Mutations in a minibinder against a Lachnospiraceae RelE/ParE family toxin

The binder covered a mostly helical face of the target, a type II toxin-antitoxin system RelE/ParE family toxin from Lachnospiraceae, along with its N-terminal strand. This surface combined a hydrophobic patch with charged side chains of both signs. All structures were computed, and each mutation's effect was inferred from the predicted interface rather than measured.

Target sequence: MLNVDFYHKSNGECSVREYLDSLTPKLRTKMLRSIMLLEEFGTGLRMPYSGAIGDGIFELRSIVGNDITRVLYFFVEGNTAILTNGFTKKTQKTPAGKIKKANLYRTDYYMKNNSKE

Starting minibinder, 93 residues: MSEEEEKEALRELAEIFREIPGSRLAEKYARNAEAAINGESDYAYTFFRLMLDEAIESDDPEEVKREFREVLKANERARRRFLRLIERLRRRR

Backbone model:
């Protein structure tokens, strides 16, 4: 099994928790189920549930009707995935800003964890 | 709900899931509930907080989450304990 956790900013804010809180119960439940699948299958999780976005960032997916919820994540040592941010997609437009944010959070994650060790 | 009330609810939930024999999903839920209690996983804490909040506000707590429903269907005693837990939490709100 893979360990899963959320990225937290230095001030304690957690983008993924805020995203999940903003969802309707049905969308939230489906995304939580997708995160459970990630926890169970780890790096073995495949399309349609997960896809590589590039540069070591992955996208976890959940679909309810026309709503496509996404959570971005990356892997770290110790059989662990860190979930960085989420968003709901209603168009085909690329979420370049969301990927950029995930990369910034990953950089911050490594800086905080490396400096404390 | 206060932090102590949440931890008490998570302890009971862990006990409920530990009593369901032969279920990998129940074992996972019990482990995750313990991790949430111990501050070892914000994911586990968030997961159970959201699941419990939805169950408390639902007209049918068993229908709130399919995952809980599937595990609880297999064990009537666990189902009754879960429903009593939800009813206690609703009265405290």
């Amino acid at each position: 099994m893979l360990n899963v956790d959320f990225y937290h900013k230095s001030n304690g804010e957690c983008s993924v928790r805020e995203y999940l809180d903003s969802l309707t119960p049905k969308l939230r439940t489906k995304m939580l189920r997708s995160i459970m699948l990630l926890e169970e299958f780890g790096t073995g999780l495949r399309m349609p549930y997960s896809g590589a976005i590039g540069d070591g960032i992955f996208e976890l997916r959940s679909i309810v009707g026309n709503d496509i919820t996404r959570v971005l994540y990356f892997f770290v040592e110790g059989n662990t995935a860190i979930l960085t941010n989420g968003f709901t997609k209603k168009t085909q437009k690329t979420p370049a800003g969301k990927i950029k944010k995930a990369n910034l959070y990953r950089t911050d994650y490594y800086m905080k964890n490396n400096s404390k060790e | 709900m206060s932090e102590e009330e949440e931890k008490e609810a998570l302890r009971e939930l862990a006990e409920i899931f530990r009593e369901i024999p032969g279920s990998r999903l129940a074992e996972k839920y019990a482990r995750n509930a313990e991790a949430a209690i111990n501050g070892e996983s914000d994911y586990a804490y968030t997961f159970f907080r959201l699941m419990l909040d939805e169950a408390i506000e639902s007209d049918d707590p068993e229908e709130v989450k399919r995952e809980f429903r599937e595990v609880l269907k297999a064990n009537e005693r666990a189902r009754r304990r879960f429903l009593r837990l939800i009813e206690r939490l609703r009265r405290r709100r």

The binder's helix 3 laid Y43, T46, F47 and L50 across a target patch including F6, L32, I35 and M36, and paired R49 and E54 with target D21 and R28. Helix 2 formed salt bridges with target E39 and E40, and helix 4 rested against target T29 and R33. This design was the first running best.

Round 1 changed L to Y at position 25, K to Y at position 28 and R to F at position 49, and came out far behind in the prediction. Binder K28 and R49 had formed salt bridges with target E39 and D21, while L25 had grazed target M36. The variant could not be placed reliably, perhaps because uncharged rings could not replace those ion pairs.

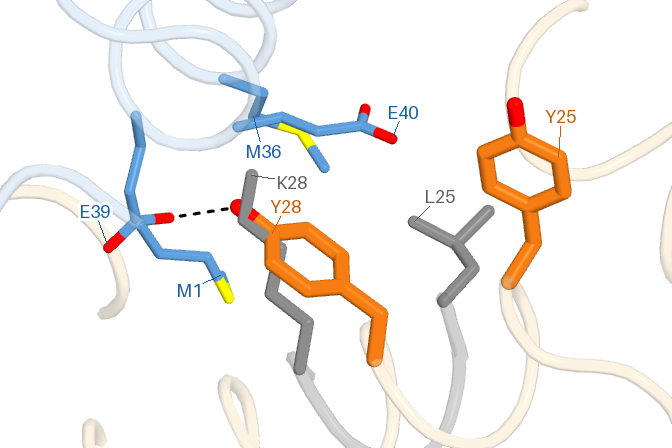
K to Y at position 28 and L to Y at position 25 (old side chains gray, new orange), with target M1, M36, E39 and E40 in blue. The close-ups each come from a single predicted structure, whose polar contacts are dashed; only those that persist from model to model count as bonds in the text.

In round 2, D to E at position 42 and R to F at position 66 were together predicted to be neutral. Binder residue 42 exchanged a hydrogen bond to target H8 for a salt bridge with target R17. Binder F66 still lay against target R33, without arginine's like charge. These changes brought no net gain and were not kept.

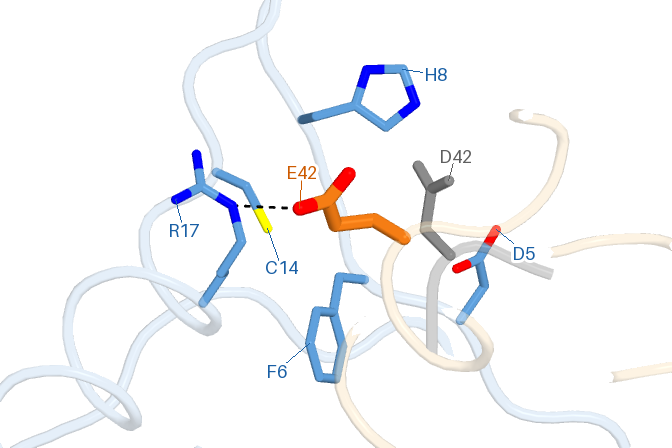
D to E at position 42, with target D5, F6, H8, C14 and R17.

Round 3, K to V at position 28 with Y to L at position 43, came out level in the prediction and was not kept. Both positions lost their links to target E39, and binder L43 touched only target F6, where tyrosine had also reached V4 and I35. The binder shifted, and new contacts, including a salt bridge from its R31 to target E40, may have compensated.

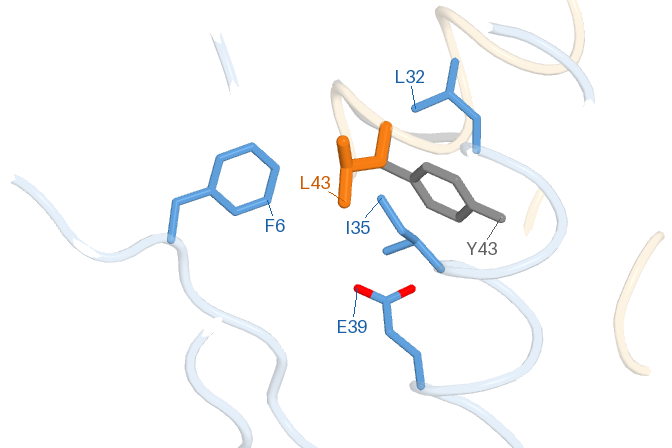
Y to L at position 43, with the old binder laid onto the new pose beside target F6, L32, I35 and E39.

Round 4 introduced K to P at position 28 and R to N at position 31, a pair predicted to be strongly deleterious. No dependable complex emerged. Binder R31 had only brushed target M1, so a likelier cause was the proline, which lacks a backbone amide hydrogen and may have distorted helix 2.

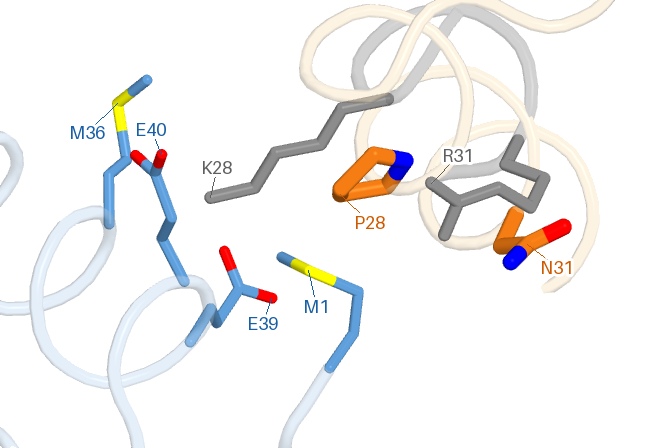
K to P at position 28 and R to N at position 31, with target M1, M36, E39 and E40.

With S to D at position 41 and L to D at position 50, round 5 fell far behind in the prediction. Binder S41, in a loop, had made little contact, whereas L50 had rested on target R28 and L32. Burying a carboxylate there could be costly, although the variant's placement was too uncertain to show this.

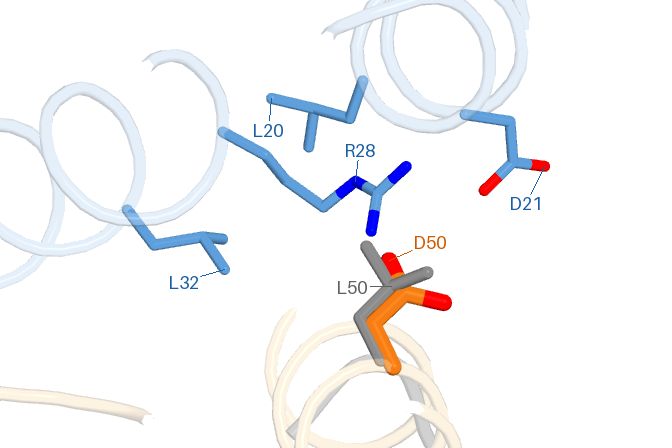
L to D at position 50, laid onto the earlier pose beside target L20, D21, R28 and L32.

Round 6 combined Y to W at position 29 with S to V at position 41 and was predicted to be strongly deleterious. Binder Y29 had lain against target M36, and S41 had skimmed target V4 and D5. The variant had no reliable placement, and these modest contacts did not explain the loss.

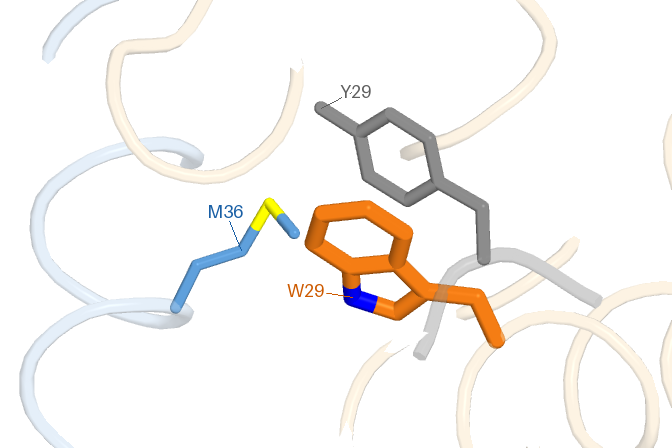
Y to W at position 29, with target M36.

In round 7, E to H at position 40, L to K at position 50 and R to V at position 66 came out behind in the prediction. The binding arrangement was uncertain. Valine removed a like charge near target R33, but lysine put one where binder L50 had met target R28 and L32, which may have mattered more.

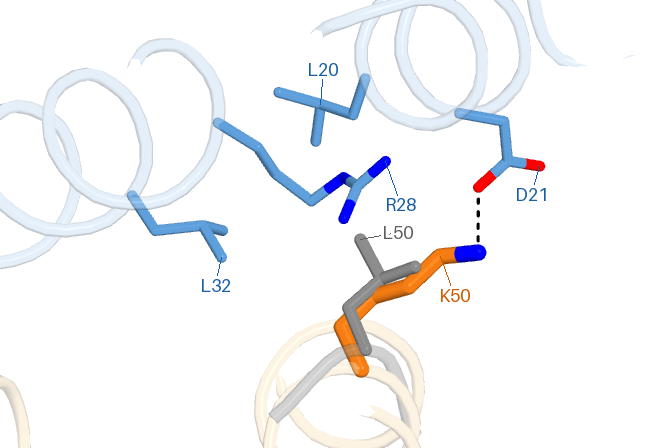
L to K at position 50, with target L20, D21, R28 and L32.

Round 8 changed L to R at position 25 and E to N at position 54, and was predicted to be beneficial. On helix 2, binder R25 formed a salt bridge with target E40, where leucine had contributed little. On helix 3, N54 replaced a salt bridge to target R28 with hydrogen bonds to target R28 and T29 and contact with P25. Binder L50 and M51 also gained contact with target L20 and L32, respectively, suggesting a closer fit. Either mutation could have been responsible, and both entered the running best.

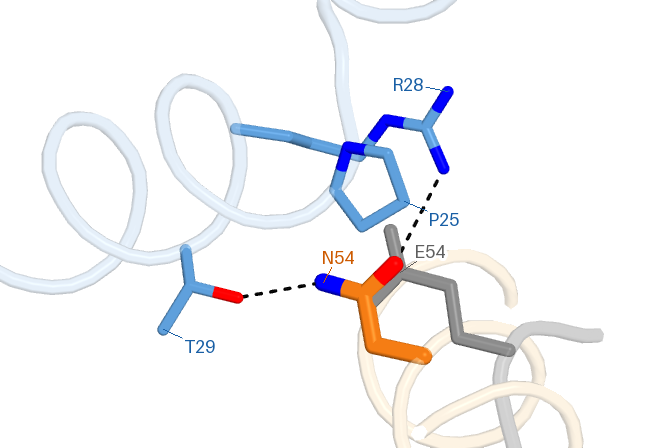
E to N at position 54, with target P25, R28 and T29.

Round 9 tried S to D at position 41, R to V at position 49 and E to D at position 67, and came out far behind in the prediction. No trustworthy complex resulted. Valine could not keep binder R49's salt bridge to target D21, and binder D41 may have been repelled by nearby target D5. The shorter D67 might also have reached target R33 less easily.

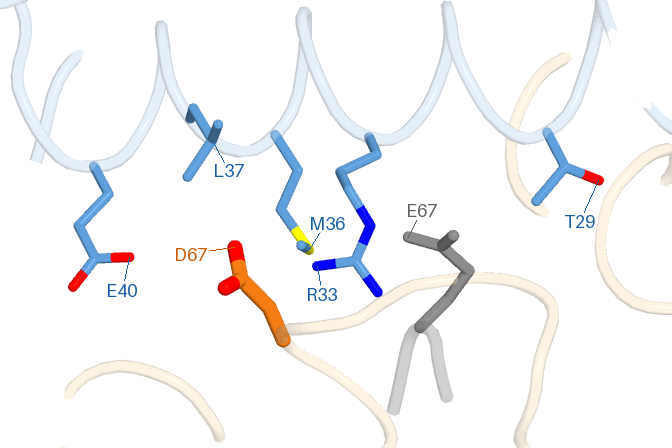
E to D at position 67, laid onto the earlier pose beside target T29, R33 and M36.

The mutations of round 10, D to E at position 42, L to M at position 50 and N to G at position 54, were predicted to be deleterious. Binder E42 and M50 retained most of the earlier contacts, but G54 lost those with target P25, R28 and T29. That loss and glycine's tendency to loosen helices were plausible causes.

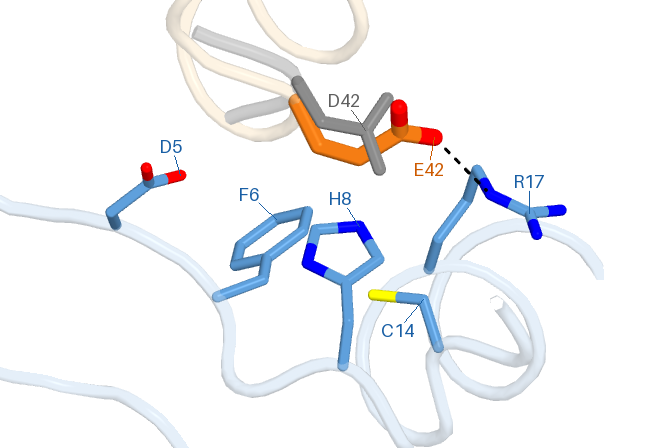
D to E at position 42, with target D5, F6, H8 and R17.

Round 11 paired R to G at position 25 with K to Q at position 28 and came out behind in the prediction. Binder Q28 hydrogen-bonded to target E39, where lysine had bonded to target N3. Binder G25 gave up the salt bridge to target E40, consistent with a useful role for arginine there.

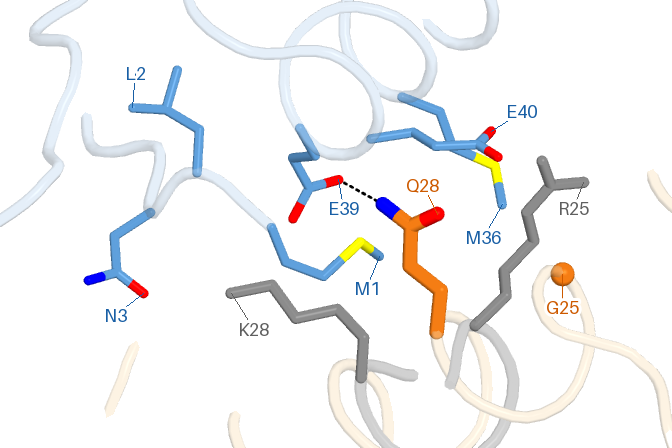
K to Q at position 28 and R to G at position 25, with target M1, N3, M36, E39 and E40.

In round 12, R to H at position 25, K to Q at position 28 and R to D at position 49 were predicted to be strongly deleterious. The binder could not be positioned with confidence. Mostly uncharged histidine would be a weaker partner for target E40, and binder D49 would probably repel target D21, which arginine had attracted.

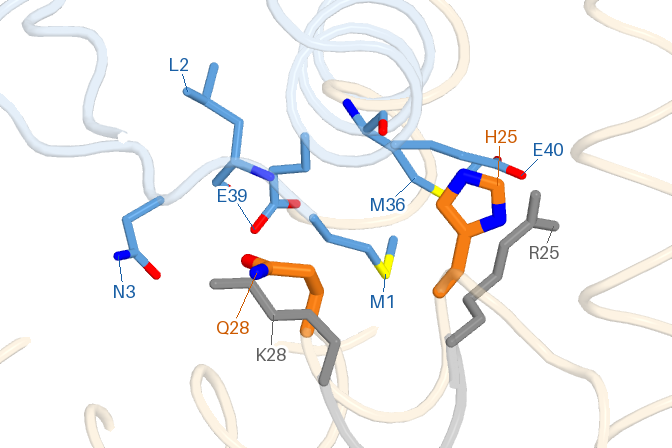
K to Q at position 28 and R to H at position 25, laid onto the earlier pose beside target M1, N3, E39 and E40.

Round 13, F to N at position 47 with L to R at position 50, came out behind in the prediction. Binder F47 had covered target L32, and L50 target L20 and R28. Their replacements found other contacts, but polar groups probably suited this hydrophobic patch poorly. The salt bridge from binder R49 to target D21 also disappeared.

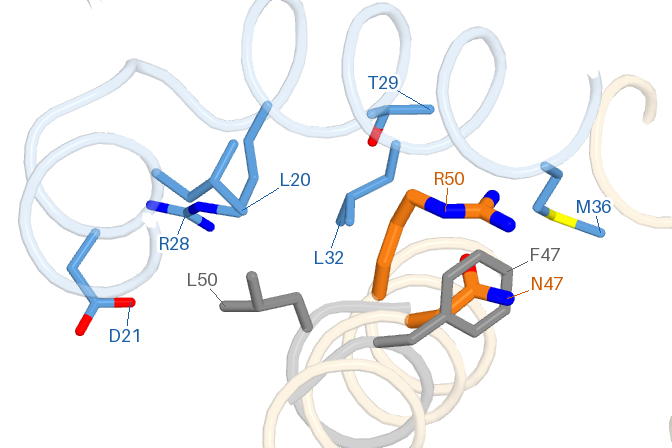
L to R at position 50 and F to N at position 47, with target L20, R28, T29, L32 and M36.

Round 14 combined Y to W at position 29 with A to G at position 74 and came out ahead in the prediction. Binder W29 stayed on target M36 and added a hydrogen bond to target E39, as an indole NH can, while binder R25 also reached target M36. Loop position 74 made no lasting contact in either form. Both mutations joined the running best. The contrast with round 6 suggested that valine at position 41, or the different surrounding sequence, had caused that earlier loss.

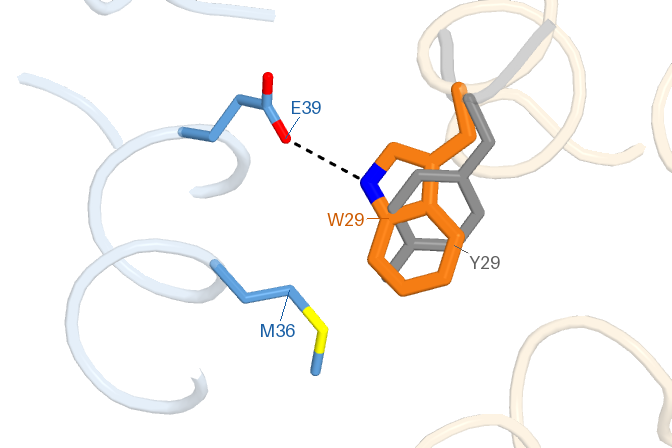
Y to W at position 29, with target M36 and E39.

In round 15, Y to P at position 43 and N to D at position 54 were predicted to be strongly deleterious. Binder Y43 had spanned target V4, D5, F6 and I35, and N54 had hydrogen-bonded to the backbone of target P25. No reliable arrangement was found. Proline would cover less surface, and aspartate could not donate that hydrogen bond.

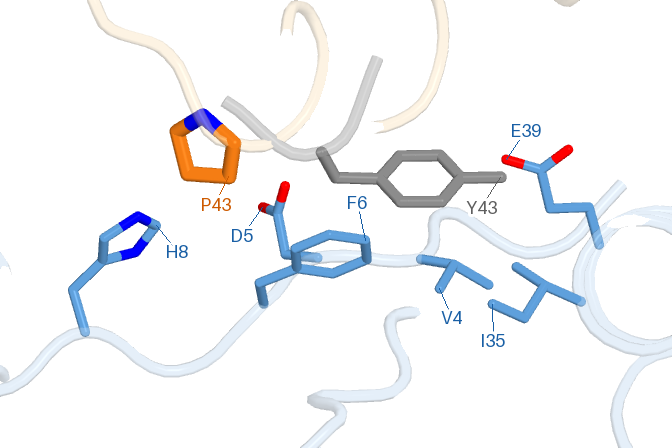
Y to P at position 43, with target V4, D5, F6 and I35.

With D to Y at position 42 and F to E at position 47, round 16 fell behind in the prediction. Binder Y42 made broad contact but lacked aspartate's salt bridge to target R17, and E47 scarcely reached target L32. Binder W29, L50 and M51 also lost hydrophobic contacts, suggesting that the middle of the interface had loosened.

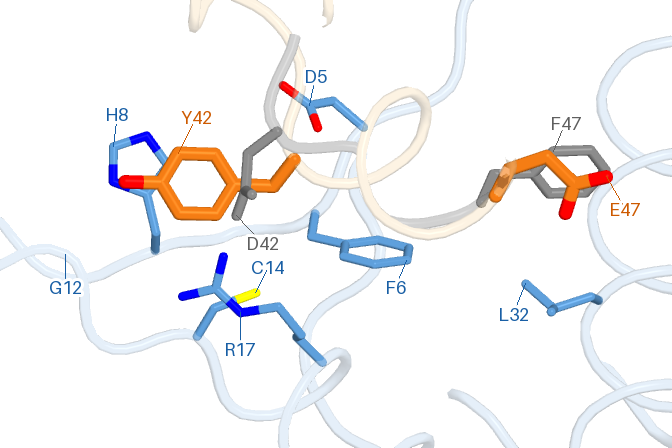
D to Y at position 42 and F to E at position 47, with target F6, H8, R17 and L32.

Round 17 introduced L to V at position 50, N to M at position 54 and E to K at position 67, and came out far behind in the prediction. Binder V50 no longer reached target L20, and neither M54 nor K67 held a steady contact. Losing binder N54's hydrogen bonds and R49's salt bridge probably contributed, as might placing lysine near target R33.

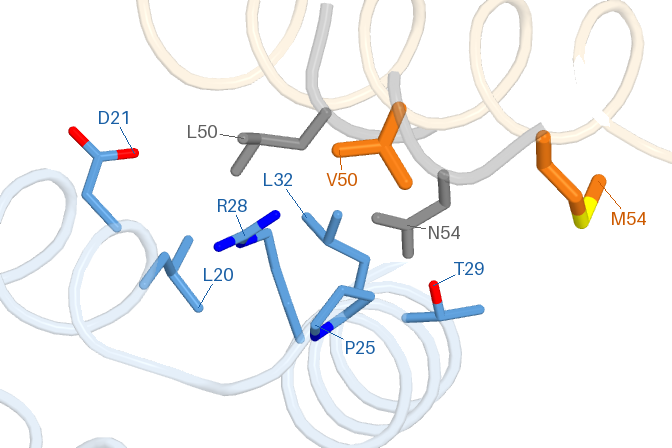
L to V at position 50 and N to M at position 54, with target L20, P25, R28, T29 and L32.

Round 18 changed M to L at position 51, D to A at position 60 and E to I at position 67, and was predicted to be beneficial. Where glutamate had touched target T29, binder I67 lay against target R33 and M36, whose long side chains offer nonpolar surface. Binder L51 stayed on target L32. Binder A60 made no steady contact, but its neighbor P61 now met target P25 and K26. The three mutations were kept, with their separate contributions unresolved.

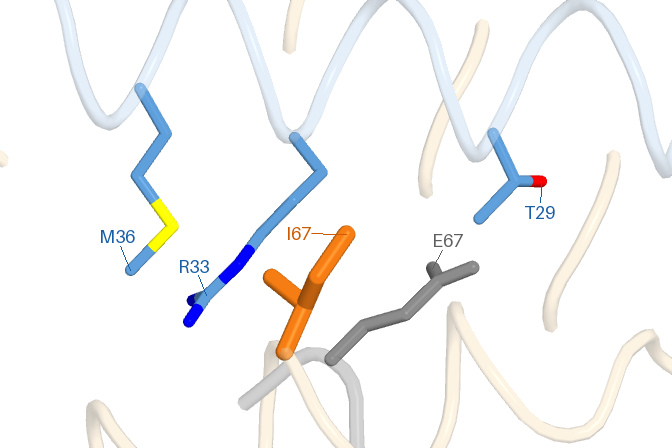
E to I at position 67, with target T29, R33 and M36.

The overall best design carried the mutations of rounds 8, 14 and 18. It came out far ahead of the start in the prediction, with a confidently modelled interface.

Final sequence: MSEEEEKEALRELAEIFREIPGSRRAEKWARNAEAAINGESDYAYTFFRLLLDNAIESDAPEEVKRIFREVLKGNERARRRFLRLIERLRRRR

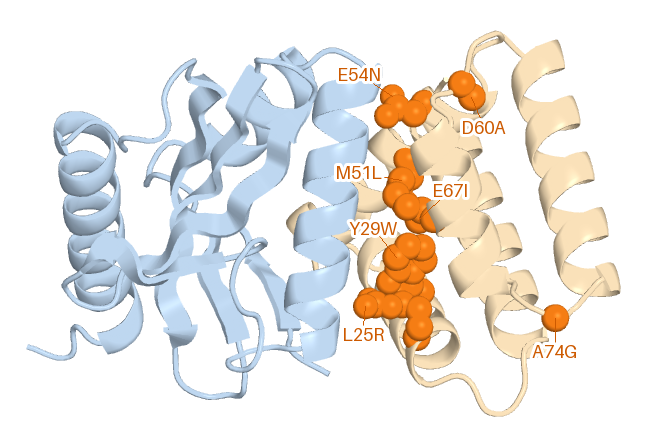
The final complex, with the target pale blue, the binder pale orange and side chains that differ from the start as orange spheres.

Against this target, the predictions favored a hydrophobic center on binder helix 3, where Y43, T46, F47, L50 and L51 covered target F6, L20, L32 and I35. Polar partners flanked it: an acid at position 42 near target H8 and R17, arginine at 49 for target D21, and a short amide at 54 for target P25, R28 and T29. On helix 2, the favored design met target M36, E39 and E40 with arginine at 25 and tryptophan at 29. On helix 4, it placed isoleucine at 67 against target R33 and M36, while binder E63 and E70 paired with that arginine's charge.

Because mutations always came in groups, these preferences remained inferences. The predictions disfavored designs with charged or polar residues at binder positions 47 and 50, proline or glycine at helical contact positions, aspartate or valine at 41, or replacements for R25, R49 and N54.